The target is a DinB-like domain-containing protein from Deinococcus.

Target sequence: MGIKARHLIGLAALGGLAWYLRDKNLTHVIARGALDFPASKQNPSQLLKALEDTQTQLSRKFRDLPDTPENRKQLGHILAIERWGTNRLKVFNGAEYHKDSSHEYYPADDATWEDLMNQFVETRLETIRVGQEALANGKDQKVEHNQLGPLSPAGWLKYLNYHAYLEATKFKKAEPVSTQEAQDSGSQTPGLQS

Starting nanobody, numbered sequentially along its chain: QVQLQESGGGLVQPGGSLRLSCAASGLTDGIFAMGWFRQAPGKEREFVAMIDLLDGDTDYADSVKGRFTISRDNGKNTVYLQMDSLKPEDTAVYYCAAVSFGDPDPDDPDLKISWGQGTQVTVSS

The predicted pose of the binder on its target:
Amino acid sequence: MGIKARHLIGLAALGGLAWYLRDKNLTHVIARGALDFPASKQNPSQLLKALEDTQTQLSRKFRDLPDTPENRKQLGHILAIERWGTNRLKVFNGAEYHKDSSHEYYPADDATWEDLMNQFVETRLETIRVGQEALANGKDQKVEHNQLGPLSPAGWLKYLNYHAYLEATKFKKAEPVSTQEAQDSGSQTPGLQS
Amino acid sequence: QVQLQESGGGLVQPGGSLRLSCAASGLTDGIFAMGWFRQAPGKEREFVAMIDLLDGDTDYADSVKGRFTISRDNGKNTVYLQMDSLKPEDTAVYYCAAVSFGDPDPDDPDLKISWGQGTQVTVSS
């Protein structure tokens, strides 16, 4: 422990608790407004199609990325979140709820880039299968997200798809040999086109 | 880190209109939602409106539905709050918020909320 106990107690008692309580309430409200749809806004077929399209797009992107420790860590993070969320989605299908975190779902430390890419395809296929059932079974239910509060099955699926899509913008590309890729903002994002 | 700058607050008579703006800058990758909260003196901060930046979905507090409209500028990371038919009860500091994916945390999902400094709206005769 590199920090004195008096210092830690002061931060937790005065600042951390007030911030924690305020942030949790507002996060739940934001999650309902941004992620958790009324059933009438996006039908199950459109949502499942978006998951399929994103899987195809990202798998293609991953094949073009260099195999580096940084990129393996980033894809491992995407995998861990989706595996965690897909296991949580099973609660809509009758599984018992247990609070867990993405930390429990990381791929093996020695997984190769090809292993990770294959695991992503397998994980997304499982997300789609479990999610299709959850959309049918859990229409009126919500299941707790560790930070965002209770989400519907559609809200969970939107979260997992947005997380994978937006986190995939953080990979490091190979350095070009003689030309720099011209890449500007304002092009396409799958979320905006769905 | 994300920085949010609000503008457009001011003094207006009941029944009047104002338009708030919030521009996001800095590390804006991963922002997927932005919104507005407000805080009247002596009260807790409360939700006003939210927009999903990827698909355009919106949500509103019941107290402002039909009077307030949230929108976005596709060419910039900027959201707007059009406030019509303003009432004295709408008097508050209005805060912009952004929800984003932060750096990975192996113990928790990686979400964070960024806040602006706020802009004062006063509805008074």
């Amino acid at each position: 422990m590199g920090i004195k106990a008096r210092h830690l107690i002061g931060l937790a008692a005065l600042g951390g608790l007030a911030w924690y309580l305020r942030d949790k309430n507002l996060t739940h409200v934001i999650a309902r407004g941004a992620l958790d749809f009324p059933a009438s806004k996006q039908n199950p077929s459109q949502l499942l199609k978006a998951l399929e399209d994103t899987q195809t797009q990202l798998s293609r992107k991953f094949r073009d990325l260099p195999d580096t420790p940084e990129n393996r860590k980033q894809l491992g993070h995407i995998l861990a979140i989706e595996r965690w969320g897909t296991n949580r989605l099973k609660v809509f299908n009758g599984a018992e709820y247990h609070k867990d975190s993405s930390h429990e779902y990381y791929p093996a430390d020695d997984a190769t880039w090809e292993d990770l890419m294959n695991q992503f395809v397998e994980t997304r296929l499982e997300t789609i299968r479990v999610g299709q059932e959850a959309l049918a079974n859990g229409k009126d239910q919500k299941v707790e997200h560790n930070q965002l509060g209770p989400l519907s099955p559609a809200g969970w699926l939107k979260y997992l798809n947005y997380h994978a899509y937006l986190e995939a913008t953080k990979f490091k590309k190979a350095e070009p040999v003689s030309t720099q890729e011209a890449q500007d903002s304002g092009s396409q994002t799958p979320g905006l086109q769905s | 880190q994300v920085q949010l700058q609000e503008s457009g607050g001011g003094l207006v008579q009941p029944g009047g209109s104002l338009r708030l703006s919030c521009a996001a800058s800095g590390l804006t990758d991963g922002i997927f939602a932005m919104g507005w909260f407000r805080q009247a003196p002596g009260k807790e901060r409360e939700f006003v409106a939210m927009i999903d930046l990827l698909d355009g979905d919106t949500d509103y507090a019941d107290s402002v539905k039909g009077r307030f409209t949230i929108s976005r500028d596709n060419g910039k990371n900027t959201v707007y709050l059009q406030m019509d038919s303003l009432k004295p009860e709408d008097t508050a500091v209005y805060y912009c918020a952004a929800v984003s994916f932060g750096d990975p945390d192996p113990d928790d999902p990686d979400l964070k909320i960024s806040w602006g400094q706020g802009t004062q709206v006063t509805v008074s005769s």

The structures and binding effects here are presumably sensible estimates, but all are computed and none is measured.

## Mutant 1

Q: What happens when the starting nanobody receives D59H/F101N?

A: Computed binding goes down, so the starting design remains the current lead. The binder's F101, in CDR3, lies against target Y159, Y162, H163 and L166, while its D59, in CDR2, touches target G33. The mutant has no reliably predicted binding mode. A small polar asparagine probably cannot replace the ring on that largely aromatic patch, though either mutation could be responsible.

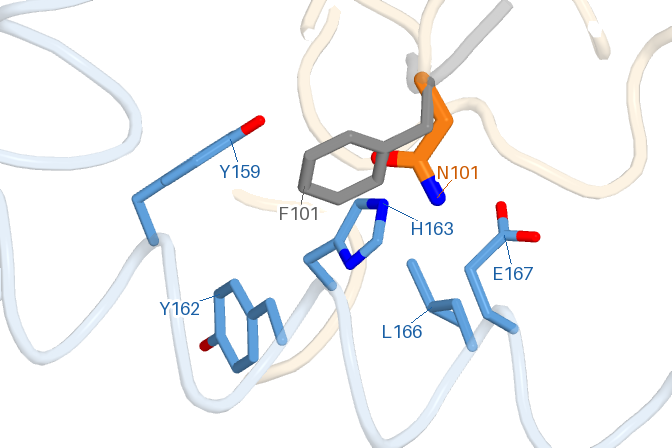
F101N beside target Y159, Y162, H163, L166 and E167, with the old side chain gray, the new one orange and the target blue. Throughout, dashed lines are the polar contacts of just the one model drawn; the discussion ignores those that don't recur across predictions.

## Mutant 2

Q: How does P109G, in CDR3, fare?

A: It brings a large predicted gain and becomes the current lead. Proline rested against target I81 and W84, whereas glycine only grazes target Q147. Binder W115 gains contact with target I30, while binder D59 leaves target G33 and binder D107 loses a backbone hydrogen bond to target S101. These exchanges hardly explain the gain. Perhaps removing proline's rigid ring lets the loop settle better.

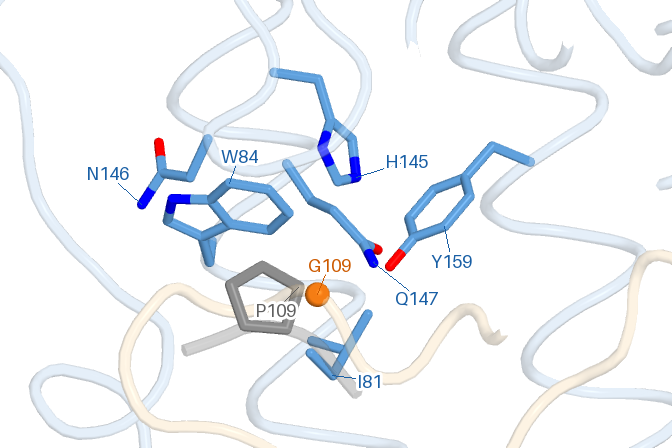
P109G with target I81, W84, H145, N146, Q147 and Y159.

## Mutant 3

Q: What does F32S do in CDR1?

A: The mutant is far inferior by the score. In the current lead, F32 nestles against L35, Y162 and L166, bridging two helical stretches of the target. With serine, the complex cannot be modelled with confidence, presumably because so short and polar a side chain leaves that hydrophobic surface uncovered.

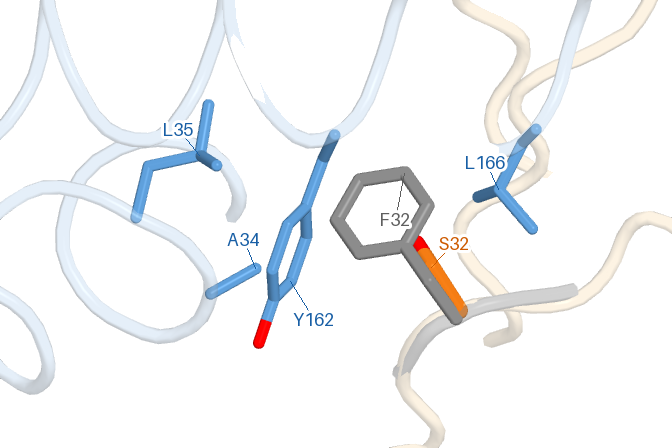
F32S, overlaid on the earlier design's pose, with target A34, L35, Y162 and L166.

## Mutant 4

Q: What about L54F in CDR2 together with G109Q?

A: This pair underperforms in silico. Phenylalanine meets the same target residues as leucine, Y162, Y165 and L166, and glutamine only brushes target I81, S101, S102 and Q147. The binder shifts, its M50 leaving target A34 and its D110 losing hydrogen bonds to target H77 and H163. Added bulk at either position may displace it.

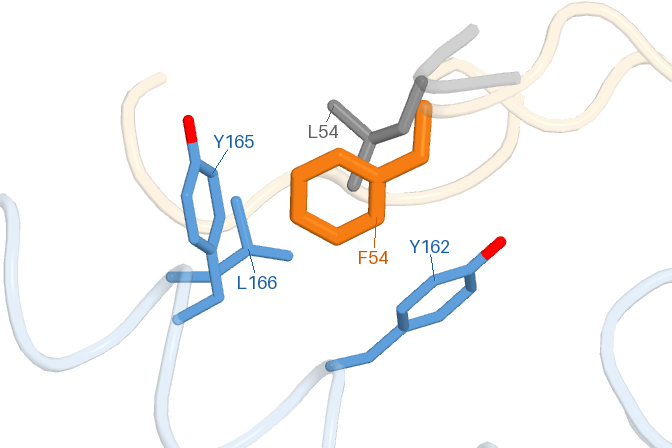
L54F with target Y162, Y165 and L166.

## Mutant 5

Q: Where does F32R/D108W take the current lead?

A: To a large predicted loss. Arginine puts a charge where binder F32 met target L35, Y162 and L166. Tryptophan adds a large ring to CDR3, where D108 only skimmed target S101, H145 and N146. No dependable placement emerges, and the two effects cannot be separated.

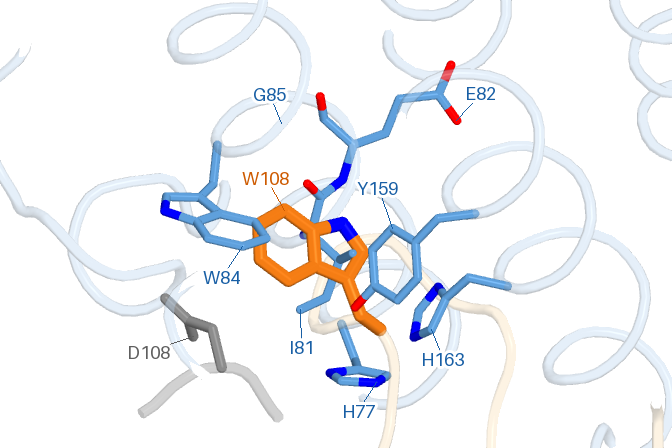
D108W, overlaid on the earlier design's pose, with target H77, I81, W84, Y159 and H163.

## Mutant 6

Q: What follows from F101V alone?

A: Computed binding falls sharply. Besides covering target Y159, Y162, H163 and L166, the current lead's F101 makes a backbone hydrogen bond to target K170. The valine mutant's placement is uncertain. Hydrophobicity alone seems insufficient here, since valine lacks the ring's reach and flat face.

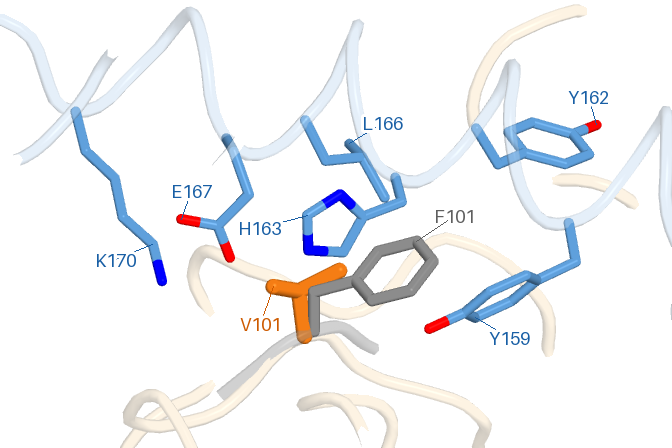
F101V with target Y159, Y162, H163, L166, E167 and K170.

## Mutant 7

Q: How does D57E/F101A compare?

A: It underperforms badly in silico, and its position on the target is unresolved. Binder D57, in CDR2, only grazed target P38, and glutamate keeps its charge. Alanine removes the whole ring from the patch around target Y162, making it the likelier cause, although this pair cannot establish that.

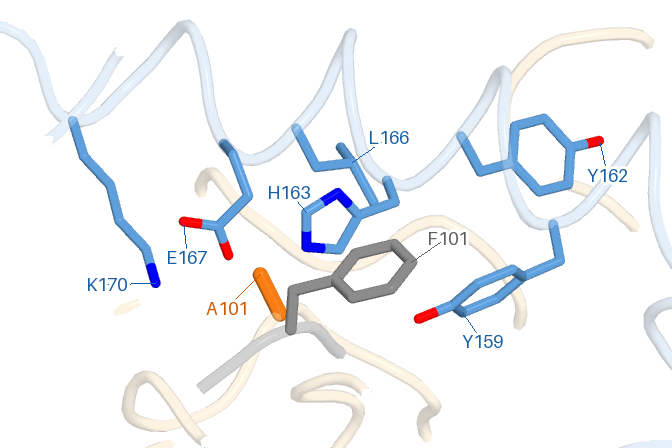
F101A with target Y159, Y162, H163, L166, E167 and K170.

## Mutant 8

Q: And D59N/F101H?

A: The predicted loss is large, with no trustworthy model of the complex. Asparagine removes the charge from binder D59, which lies against target F37. Histidine keeps a ring at binder position 101, but a smaller, more polar one that may suit the target's tyrosines and L166 poorly. Neither mutation is isolated here.

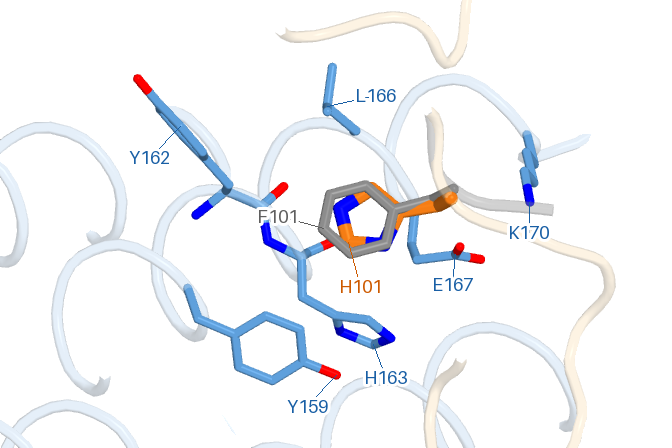
F101H with target Y159, Y162, H163, L166, E167 and K170.

## Mutant 9

Q: What is the effect of F32Y/F101P?

A: Computed binding drops steeply, and no clear binding mode remains. Both original rings touched target Y162 and L166. Tyrosine adds a hydroxyl to one, while proline replaces the other and constrains the CDR3 backbone. Their shared hydrophobic patch is probably disrupted.

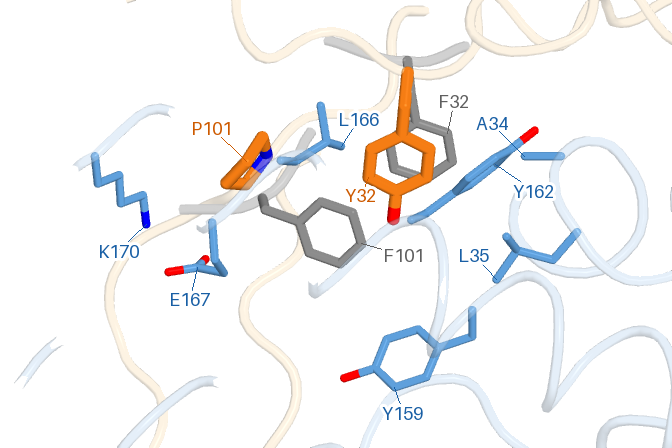
F101P and F32Y with target A34, L35, Y159, Y162, L166 and K170.

## Mutant 10

Q: What does F32Y do by itself?

A: It is inferior by the score, though less so than with F101P. Tyrosine keeps phenylalanine's contacts with target L35, Y162 and L166 and adds A34, so the contacts do not explain the loss. Burying a hydroxyl in these hydrophobic surroundings may be costly.

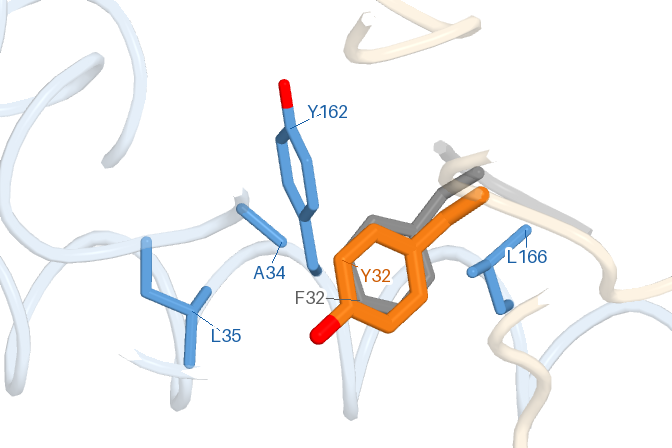
F32Y with target A34, L35, Y162 and L166.

## Mutant 11

Q: How does the same substitution fare at the other ring, as F101Y?

A: It gives a large predicted loss. One added hydroxyl leaves the binder without a convincing placement. The site formed by target Y159, Y162, H163 and L166 appears to fit phenylalanine closely, accepting neither smaller residues nor an extra polar tip.

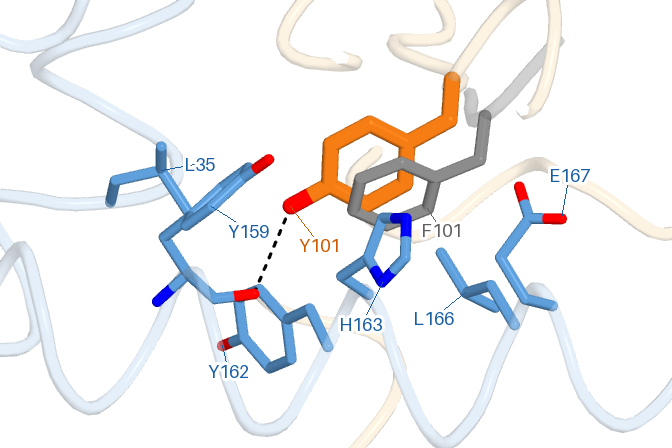
F101Y with target L35, Y159, Y162, H163, L166 and E167.

## Mutant 12

Q: What comes of L54M?

A: Computed binding is essentially unchanged, and the current lead keeps its leucine. Methionine touches the same target Y162, Y165 and L166. A flexible hydrophobic chain of similar size apparently covers this helix face equally well.

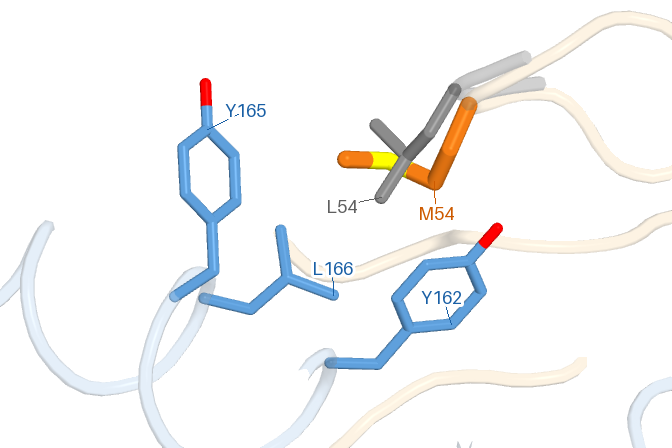
L54M with target Y162, Y165 and L166.

## Mutant 13

Q: What about I113L, in CDR3?

A: The two designs perform about equally in silico, so isoleucine stays. Leucine retains target I30 but lets go of T27. Binder P106 gains a backbone hydrogen bond to target S102, and binder L111 gains contact with target Q147. Meanwhile, binder T58 loses its backbone hydrogen bond to target K41, and binder W115 leaves target I30. These changes may simply cancel.

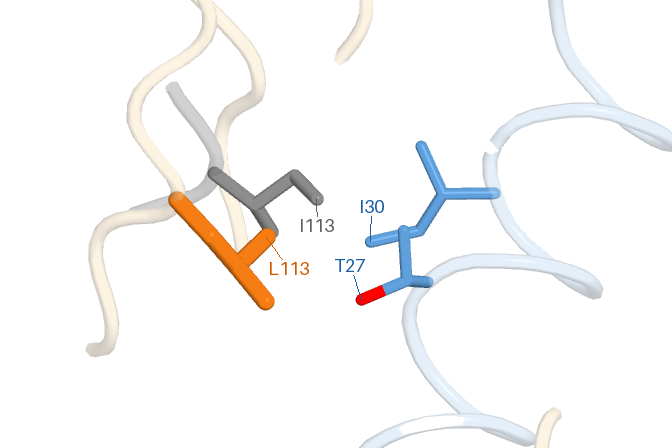
I113L with target T27 and I30.

## Mutant 14

Q: How do L54I/D59V, both in CDR2, perform together?

A: Computed binding goes up, and the current lead takes on both mutations. Isoleucine keeps target Y162 and L166 but drops Y165. Valine keeps aspartate's contact with target F37 and adds P38. Replacing a charge with a compact hydrophobe plausibly suits those two nonpolar rings, but neither mutation can be credited alone.

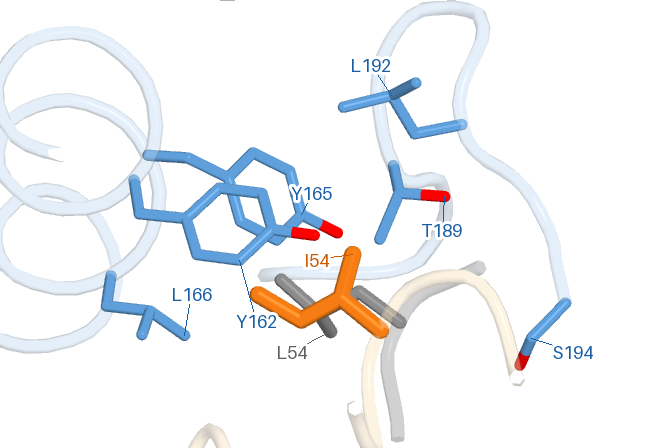
L54I with target Y162, Y165 and L166.

## Mutant 15

Q: What happens with L53N/I54T?

A: A predicted loss follows. Binder position 53 has no consistent target contact before or after. Threonine hydrogen-bonds to target Y162 but no longer reaches L166. The binder's D52 loses its salt bridge to target K158, and its F37 and W115 leave target V29 and I30, respectively. New contacts, including a salt bridge from binder E44 to target R22, apparently fail to compensate. Reduced hydrophobic cover may matter, as may an effect of L53N on loop shape.

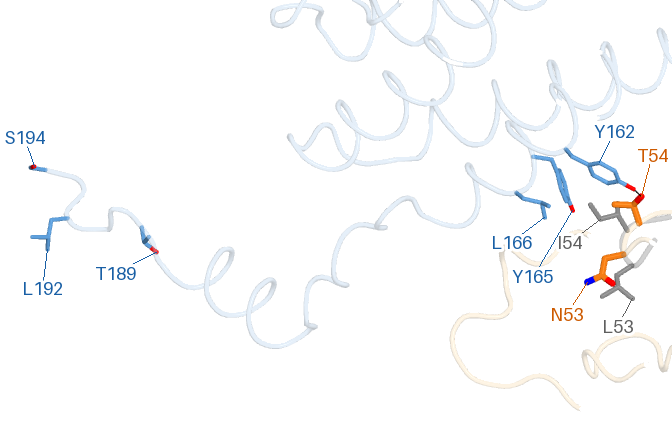
I54T and L53N with target Y162, Y165 and L166.

## Mutant 16

Q: How does D52N/I54R compare with the current lead?

A: It is about level by the score and is not carried forward. Asparagine gives up the salt bridge to target K158, keeps a hydrogen bond to Y162 and adds one to the A34 backbone. Arginine lies along target Y162, Y165 and L166, its long carbon chain probably standing in for a hydrophobic residue. Elsewhere, contacts are traded: binder D57 gains target P38, for example, as binder V59 loses it.

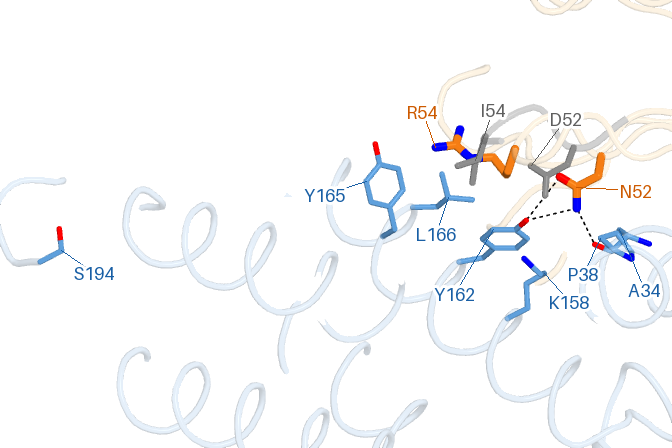
I54R and D52N with target A34, K158, Y162, Y165 and L166.

## Mutant 17

Q: What does L111V do in CDR3?

A: It strongly outperforms in silico and becomes the current lead. Valine preserves leucine's backbone hydrogen bond to target Q147 and contact with L148, and also meets Y159. Binder A33, M50 and F101 gain contacts with target A34, G33 and E167, respectively. Binder F32 leaves target L166, binder V59 leaves target P38, and the salt bridge from binder D52 to target K158 disappears. The shorter side chain may let CDR3 seat more snugly.

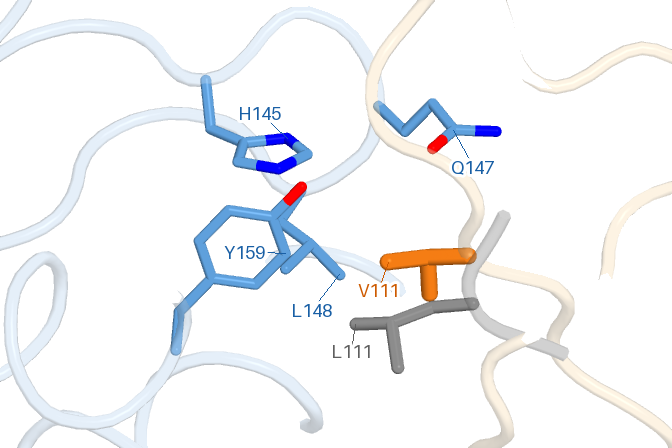
L111V with target H145, Q147, L148 and Y159.

## Mutant 18

Q: What is the result of V59Y?

A: Computed binding goes down, so valine stays. Tyrosine extends from target F37 to P38 and K41. Binder F32 regains target L166, and binder D52 recovers its salt bridge. However, binder A33, F37 and E44 lose contact with target A34, L26 and K24, respectively. The larger ring may improve its local reach at the expense of the wider fit.

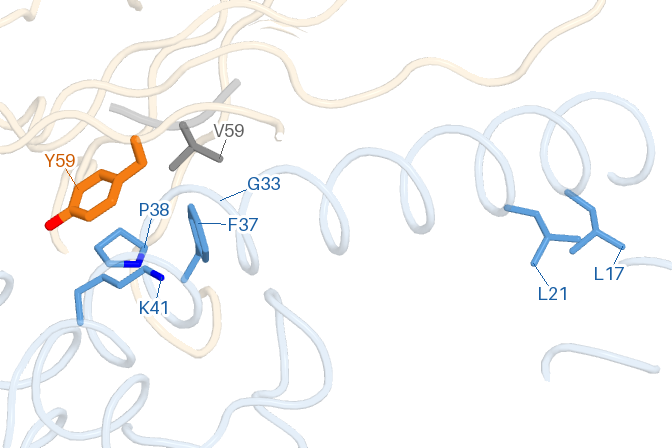
V59Y with target G33, F37, P38 and K41.

## What the target wants

The best design overall is mutant 17, carrying L54I/D59V/P109G/L111V. It has a confidently modelled interface and a large predicted gain over the start.

Final sequence: QVQLQESGGGLVQPGGSLRLSCAASGLTDGIFAMGWFRQAPGKEREFVAMIDLIDGDTVYADSVKGRFTISRDNGKNTVYLQMDSLKPEDTAVYYCAAVSFGDPDPDDGDVKISWGQGTQVTVSS

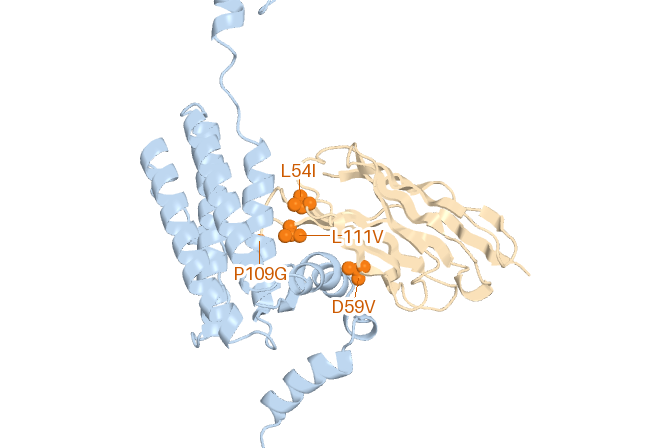
The final complex, with the target pale blue, the binder pale orange and side chains that differ from the start as orange spheres.

The predictions favor phenylalanine at binder positions 32 and 101, against the target patch formed by L35, Y159, Y162, H163 and L166. Every mutant altering either ring fares worse, even with tyrosine.

In CDR3, they favor glycine at 109 and valine at 111, near target Q147, L148 and Y159, with binder D110 hydrogen-bonding to target H77 and H163. In CDR2, they favor isoleucine at 54 paired with valine at 59, against target Y162 and F37, respectively. Position 54 appears fairly tolerant, and binder D52's salt bridge seems dispensable, while binder D55 retains one to target K158. The binder's hydrophobic F37, F47, M50, V99, I113 and W115 cover the target helix around L26, V29 and I30, though only position 113 was varied.

The predictions argue against shrinking the two phenylalanines or making them more polar, and against proline at 109, tyrosine at 59 and the combinations L54F/G109Q and L53N/I54T. Close fit appears to matter more than simply reaching additional target residues.